# Substitutions in a nanobody directed at an SH3 domain

The site on this target, an SH3 domain-containing protein from Euteleostomi, mixes acidic, basic and nonpolar side chains across strands and adjoining loops. A binder has to cover the nonpolar surface while giving new partners to the polar groups it takes out of water. The binder here is a nanobody, with binding loops CDR1, CDR2 and CDR3.

Target sequence: MTNLSSVEQIEAIAKFDYVGRSPRELSFKKGASLLLYHRASEDWWEGRHNGVDGLIPHQYIVVQDLSGTAHI

Starting nanobody: QVQLVESGGGSVQAGGSLRLSCVASGDIDTLFIMGWFRQAPGKEREGVAALRIISGSTYYADSVKGRFTVSLDNAKNTVYLQMNSLKPEDTALYYCAARTTLRPDPLGPEGYDYWGQGTQVTVSA

Co-folded model of the target and the binder:
């Protein structure tokens, strides 16, 4: 049985470099691919980059729109 | 390293209330989720309630919804489990747990890196 759970992931692309300023924050380069799990606050997403979970600043990324296509 | 110390367990008659506390210390700025688990004799450990530290979102097992409330006091680095309308089937050893990962399901034990030693809750008929 195949179990697919892709619905709770949103893709994003970094607009700028970001250097994390606390242990929960991720660091990344402009153009990086990021995964977003939850919008934690107005300024922050909880997500993943290069296998590491952490906070991603909303103003440093472009959130990819969901098109209704699953399993991409 | 993160240390978790539970307190507040005890014996109570059915219909009663207890409040559990869990104080976190150490490298707590790496944590994303804290949760409460329980294990009764002869049963598997099960998730009871969990809380996302940044957003405040909460999760509850169906068996405790409406009766239990998880909350966080950031100033004290303490997570609470308020248990109301207790039933004999709530009797178990209750564990506080914490994790640095955002997946999997907050009520699943597999994602949790840090565990307390447990506090006993006994509910008599």
């Amino acid at each position: 049985m195949t179990n697919l759970s892709s619905v709770e992931q949103i893709e994003a692309i970094a607009k700028f470099d970001y250097v994390g300023r606390s242990p929960r924050e991720l660091s990344f380069k402009k153009g990086a691919s990021l995964l977003l799990y939850h919008r934690a606050s107005e300024d922050w997403w909880e997500g993943r980059h290069n296998g590491v979970d952490g906070l991603i600043p909303h103003q440093y990324i472009v959130v990819q729109d969901l098109s209704g296509t699953a399993h991409i | 390293q993160v240390q978790l110390v539970e307190s507040g367990g005890g014996s109570v008659q059915a219909g009663g209330s207890l409040r559990l506390s869990c104080v976190a210390s150490g490298d707590i700025d790496t944590l994303f989720i804290m949760g409460w688990f329980r294990q009764a004799p002869g049963k598997e450990r099960e998730g009871v309630a969990a809380l996302r530290i940044i957003s405040g979102s909460t999760y509850y097992a169906d068996s405790v919804k409406g009766r239990f409330t998880v909350s966080l006091d950031n100033a004290k680095n303490t997570v609470y489990l308020q248990m109301n309308s207790l039933k004999p089937e709530d009797t178990a050893l209750y564990y506080c747990a914490a994790r640095t990962t955002l997946r999997p399901d907050p009520l699943g034990p597999e994602g949790y890196d840090y565990w307390g030693q447990g506090t006993q809750v006994t509910v008599s008929a």

Residues are numbered sequentially along each chain, with no antibody numbering scheme. Every structure and binding verdict comes from computation, and none is measured. Each step alters the incumbent, the best nanobody so far, which is replaced only when predicted binding improves.

## Step 1: Isoleucine in place of Thr30

If we introduce isoleucine in place of Thr30, predicted binding holds steady. This CDR1 threonine only grazes target Pro23 and Arg24, and isoleucine does the same, so its extra nonpolar surface probably finds little to cover. Binder Asp29 gains a backbone hydrogen bond to target Arg24, without evident benefit. Thr30 stays.

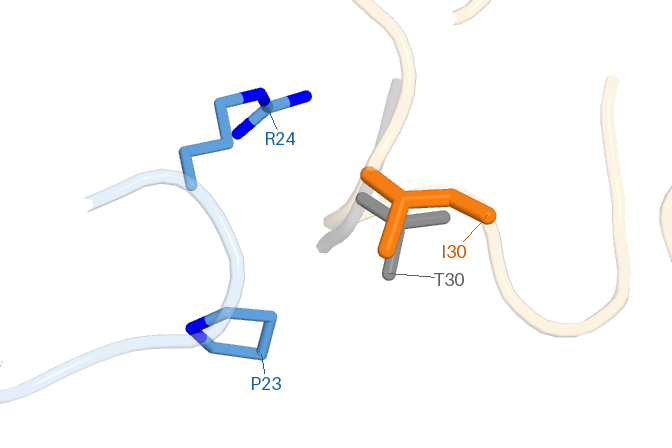
Isoleucine (orange) in place of binder Thr30 (gray), with target Pro23 and Arg24 in blue. In every panel, a dashed line is a polar contact in that particular model; some don't hold up in repeat predictions, and the text doesn't count them.

## Step 2: Glutamate in place of Ser57, serine in place of Gly108

The complex bearing glutamate in place of Ser57 and serine in place of Gly108 is predicted to be about as tight as the incumbent's. In CDR2, Ser57 has no stable contact, whereas glutamate lies against target His38 and hydrogen-bonds to it. Position 108 in CDR3 makes no lasting contact in either form, and binder Arg103 loses its hydrogen bond to the backbone of target Glu8. The gain and loss may offset each other. Neither substitution is kept.

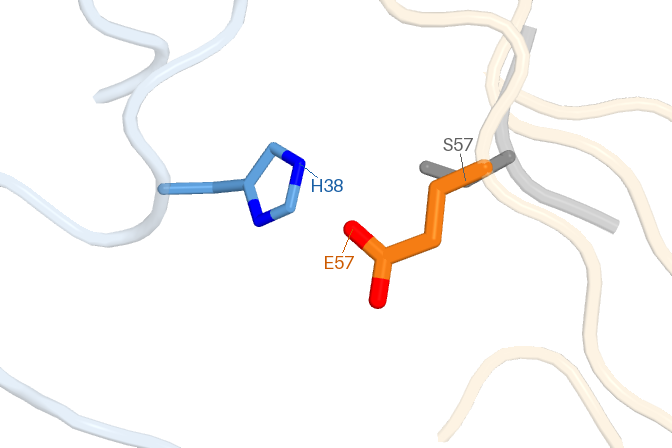
Glutamate in place of binder Ser57, with target His38.

## Step 3: Leucine in place of Phe32, phenylalanine in place of Leu102

For leucine in place of Phe32 with phenylalanine in place of Leu102, the computed verdict is neutral. Phe32 in CDR1 rests against target Arg24, Glu46, Gly54 and Leu55, while leucine meets Arg24 and Asp53. In CDR3, phenylalanine retains Leu102's packing against target Tyr37, Glu46 and Asp53 and its backbone hydrogen bond to Asp53, but trades Gly47 for Gly54. Binder Thr101 also gains contact with target Asp53, and binder Arg103 with target Val7.

Both substituted positions remain hydrophobic, which may be why the exchange is tolerated. The incumbent is unchanged.

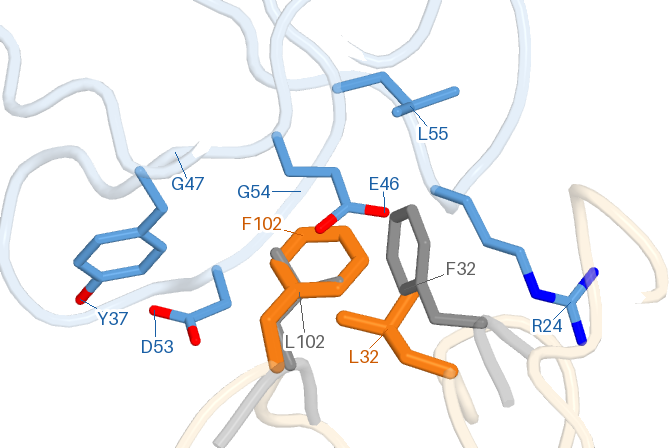
Leucine in place of binder Phe32 and phenylalanine in place of Leu102, with target Arg24, Tyr37, Glu46, Gly47, Asp53, Gly54 and Leu55.

## Step 4: Leucine in place of Pro104

When leucine is introduced in place of Pro104, the modelled complex is tighter. Proline makes no stable contact, and leucine only brushes target Ser5, Ser6 and Val7. The larger change is in its CDR3 neighbours: Arg103 and Asp105 form backbone-to-backbone hydrogen bonds with target Val7 and Ser5, respectively. Removing the proline ring plausibly frees the loop to align with this stretch of the target.

There are apparent costs. Binder Arg103 loses its bond to target Glu8 and approaches the like-charged target Arg48, and binder Leu102 loses contact with target Gly47. Leu104 is carried forward.

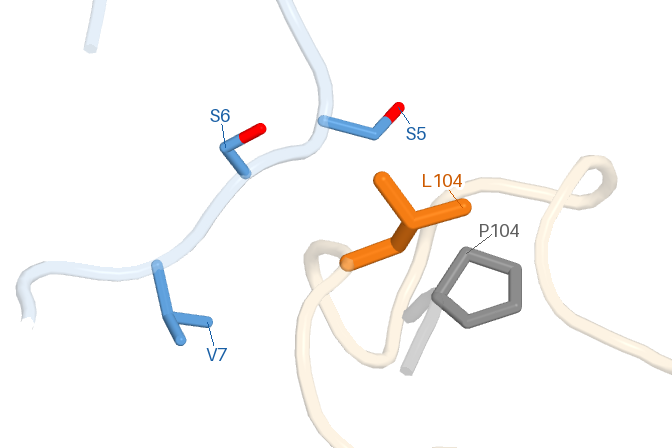
Leucine in place of binder Pro104, with target Ser5, Ser6 and Val7.

## Step 5: Lysine in place of Asp105

With lysine in place of Asp105, the predicted binding outlook is strongly positive. Lysine preserves the backbone pairing and packing with target Ser5, and adds packing against target Ser6 and a hydrogen bond to the backbone of target Leu4. Its long side chain can lie along the target and, unlike aspartate, donate a hydrogen bond to a carbonyl, which may account for the large gain. Lys105 joins the incumbent.

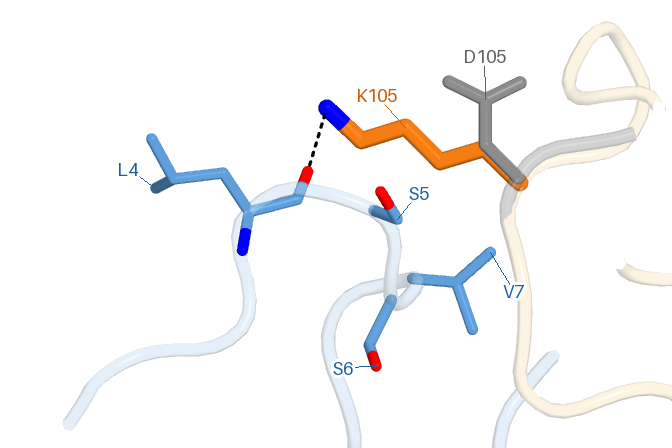
Lysine in place of binder Asp105, with target Leu4, Ser5, Ser6 and Val7.

## Step 6: Serine in place of Thr101 and Gly108

Relative to the incumbent, serine in place of both Thr101 and Gly108 makes the nanobody a better predicted binder. Position 101 skims target Asp53 before and after, while position 108 acquires a marginal contact with target Ser5. These small CDR3 changes do not explain the gain. Ser108 also appears in the neutral step 2, but with another partner and background, so neither serine can be credited alone. Both are kept.

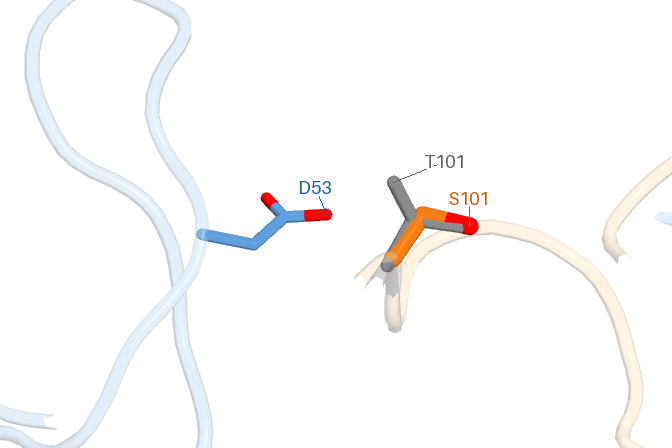
Serine in place of binder Thr101, with target Asp53.

## Step 7: Tyrosine in place of Leu31

If we introduce tyrosine in place of Leu31, we see looser predicted binding. The backbone hydrogen bond from this CDR1 position to target Arg24 persists, but binder Ile54 in CDR2 no longer rests against that arginine. The bulkier ring may disturb how the loops sit around it. Leu31 is retained.

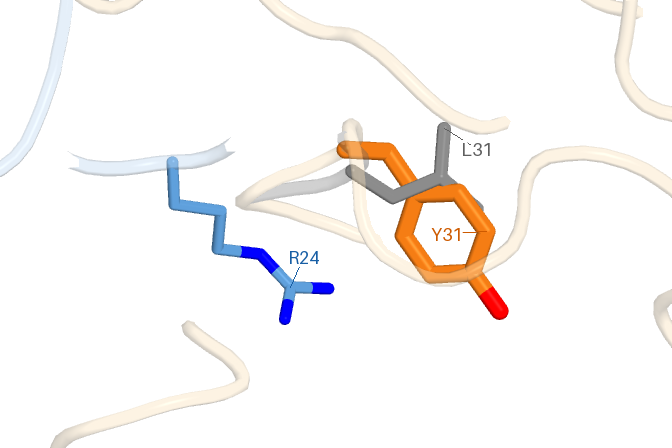
Tyrosine in place of binder Leu31, with target Arg24.

## Step 8: Glutamate in place of Leu31

The complex bearing glutamate in place of Leu31 is expected to be far looser than the incumbent's. The variant cannot be placed reliably on the target, so the fate of the backbone bond to target Arg24 is unknown. Although a nearby arginine might seem to invite an acid, leucine's nonpolar side chain may be needed to support the shape of CDR1. The substitution is dropped.

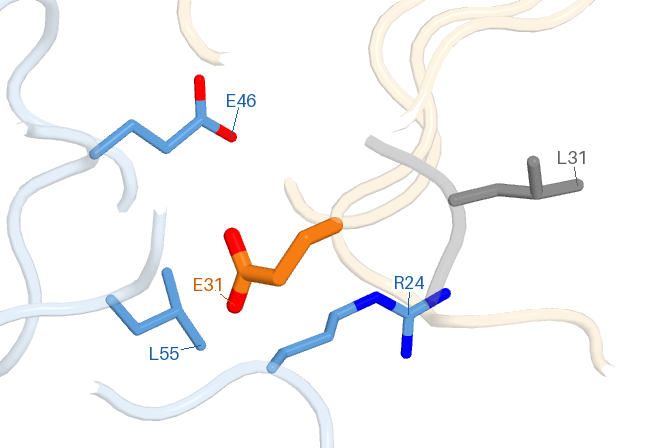
Glutamate in place of binder Leu31, laid onto the earlier design's pose, with target Arg24, Glu46 and Leu55.

## Step 9: Glutamate in place of Phe32, leucine in place of Arg103

For glutamate in place of Phe32 with leucine in place of Arg103, the computed verdict is a large loss. No dependable binding arrangement emerges. In the incumbent, Phe32 covers a patch that includes target Glu46, which another acid could repel. Binder Arg103 lies against target Tyr37 and pairs its backbone with target Val7. Either substitution or both could be responsible, and neither is kept.

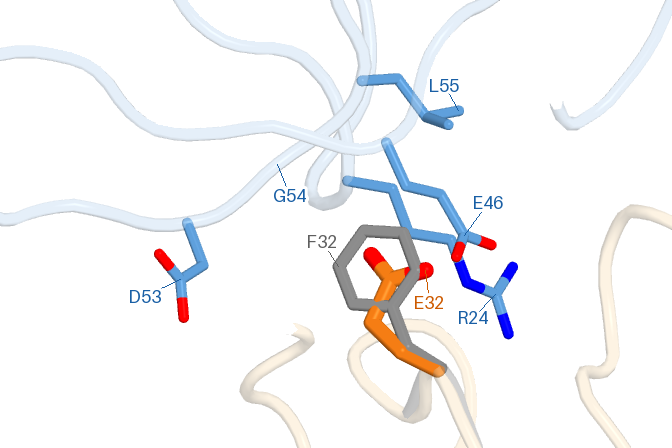
Glutamate in place of binder Phe32, laid onto the earlier design's pose, with target Arg24, Glu46, Asp53, Gly54 and Leu55.

## Step 10: Glycine in place of Leu104

When glycine is introduced in place of Leu104, the modelled complex is much weaker. Leucine by now rests against target Ser5, whereas glycine has no lasting contact. Binder Arg103 loses its backbone pairing with target Val7, though it gains contact with target Arg48, and binder Lys105 loses its pairing and packing with Ser5. Removing proline thus appears insufficient in itself, since glycine probably leaves the loop too flexible to stay aligned. Leu104 stays.

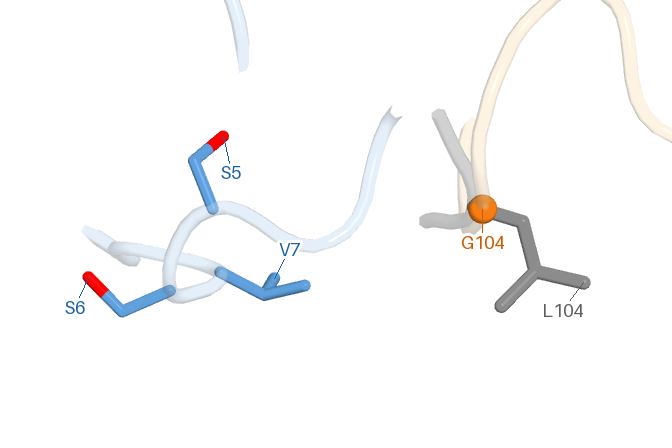
Glycine in place of binder Leu104, with target Ser5, Ser6 and Val7.

## Step 11: Phenylalanine in place of Leu104

With phenylalanine in place of Leu104, the predicted binding outlook is strongly negative. Both side chains sit against target Ser5, so the contacts leave the loss unexplained. Taken with proline and glycine, the result suggests that leucine's size and shape matter beyond its hydrophobicity. The incumbent stands.

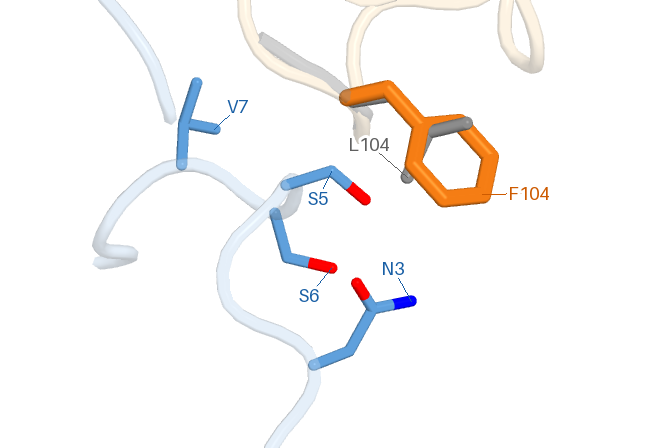
Phenylalanine in place of binder Leu104, with target Asn3, Ser5, Ser6 and Val7.

## Step 12: Glutamine in place of Asp29

Relative to the incumbent, glutamine in place of Asp29 gives a roughly equivalent predicted binder. In the incumbent, this CDR1 aspartate makes a backbone hydrogen bond to target Arg24, while glutamine instead leans on target Pro23. The negative charge therefore seems dispensable. With no gain from the exchange, Asp29 remains.

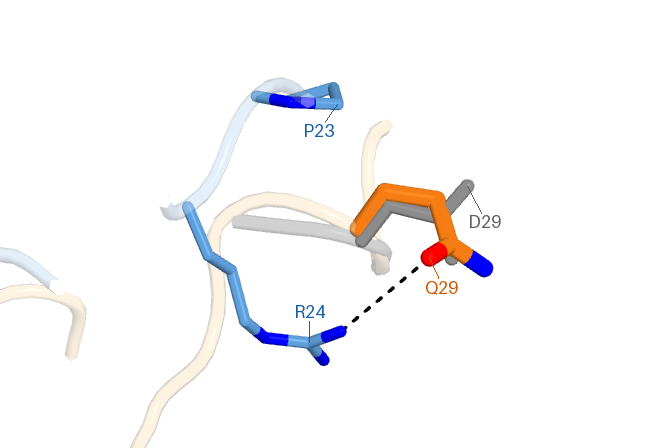
Glutamine in place of binder Asp29, with target Pro23 and Arg24.

## Step 13: Leucine in place of Pro106

If we introduce leucine in place of Pro106, predicted binding becomes far looser. This CDR3 proline only grazes target Val7, and leucine makes no stable contact. The backbone pairing of binder Arg103 and Lys105 with target Val7 and Ser5 disappears, along with Lys105's packing against Ser5. Proline's rigidity probably holds the loop in shape here, whereas at position 104 the same substitution has the opposite effect. Pro106 is retained.

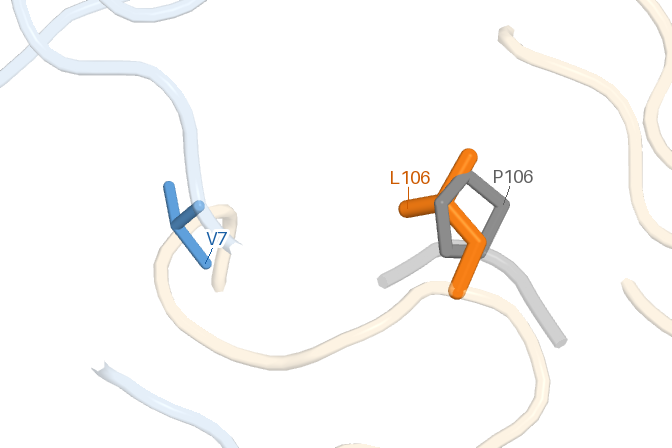
Leucine in place of binder Pro106, with target Val7.

## Step 14: Asparagine in place of Leu102

The complex bearing asparagine in place of Leu102 is predicted to be far looser than the incumbent's. Asparagine keeps the packing against target Tyr37, Glu46 and Asp53 and the backbone bond to Asp53. Binder Leu104 even gains contact with target Ser6, and binder Glu110 a hydrogen bond to target Ser5. The contacts alone do not explain the loss, but burying a polar amide is probably costlier than burying leucine. Asparagine is not kept.

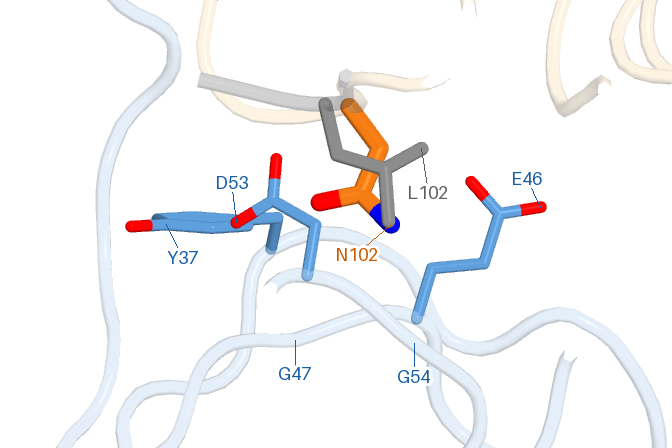
Asparagine in place of binder Leu102, with target Tyr37, Glu46, Gly47, Asp53 and Gly54.

## Step 15: Phenylalanine in place of Leu31, arginine in place of Leu102

For phenylalanine in place of Leu31 with arginine in place of Leu102, the computed verdict is a large loss. The variant's placement is too uncertain to assign contacts. Leu102 lies against the acidic target Glu46 and Asp53, yet arginine may suit this spot poorly, as the polar asparagine does. A ring at position 31 may also unsettle the loop beside target Arg24. The effects cannot be separated, and both leucines stay.

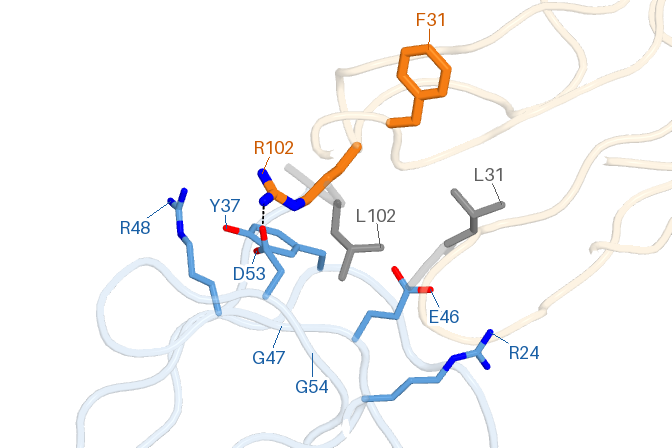
Phenylalanine in place of binder Leu31 and arginine in place of Leu102, with target residues including Arg24, Tyr37, Glu46, Arg48 and Asp53.

## Step 16: Serine in place of Leu31, threonine in place of Phe32

When serine is introduced in place of Leu31 and threonine in place of Phe32, the modelled complex is much weaker. No trustworthy structure of the complex results. Small polar side chains probably cannot replace Phe32's coverage of target Arg24, Glu46, Gly54 and Leu55, or support Leu31's backbone bond to Arg24, although each substitution's share is unknown. Neither is kept.

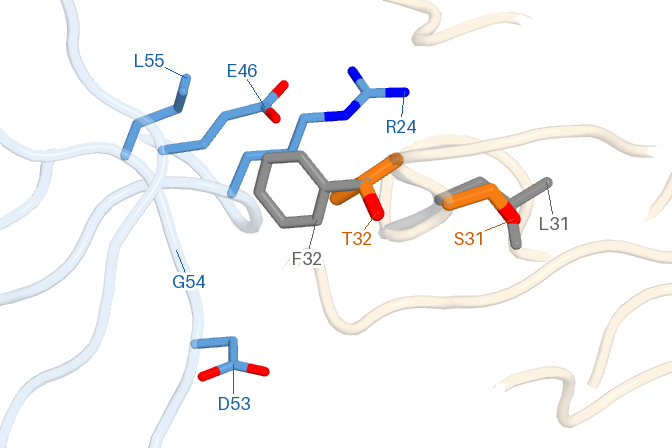
Serine in place of binder Leu31 and threonine in place of Phe32, laid onto the earlier design's pose, with target Arg24, Glu46, Asp53, Gly54 and Leu55.

## The resulting design and the target's preferences

The best design overall comes from step 6 and carries serine in place of Thr101, leucine in place of Pro104, lysine in place of Asp105 and serine in place of Gly108. It is predicted to bind far better than the starting nanobody, and its interface is modelled with confidence.

Final nanobody: QVQLVESGGGSVQAGGSLRLSCVASGDIDTLFIMGWFRQAPGKEREGVAALRIISGSTYYADSVKGRFTVSLDNAKNTVYLQMNSLKPEDTALYYCAARTSLRLKPLSPEGYDYWGQGTQVTVSA

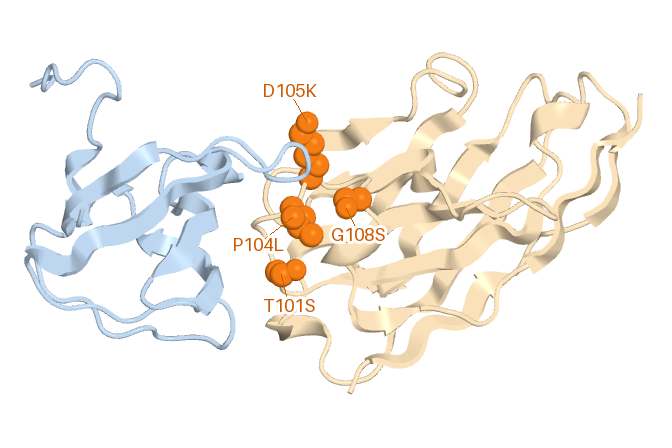
The whole final complex, with the target in pale blue, the binder in pale orange and the side chains that differ from the start as orange spheres.

The predictions favor a CDR3 whose backbone pairs with target Val7 and Ser5 through positions 103 and 105. Leu104 and Pro106 appear to maintain that alignment, Lys105 reaches the backbone of target Leu4, and serines at 101 and 108 help when introduced together.

They also favor hydrophobic side chains at binder positions 32 and 102, against the strands around target Glu46, and leucine at 31. The CDR1 backbone at Ile28, Asp29 and Leu31 holds target Arg24. In CDR2, Arg52 forms a salt bridge with target Glu46, Ile54 rests on target Arg24 and Ala40, and Ser55 and Ser57 hydrogen-bond to target His38, though no step isolates these contributions.

Binder positions 29 and 30 tolerate the substitutions tried. The predictions argue against polar or charged replacements at 31, 32 and 102, although the evidence at 32 comes only from paired substitutions. They also disfavor an aromatic ring at 31 or 104, glycine or proline at 104, and leucine at 106.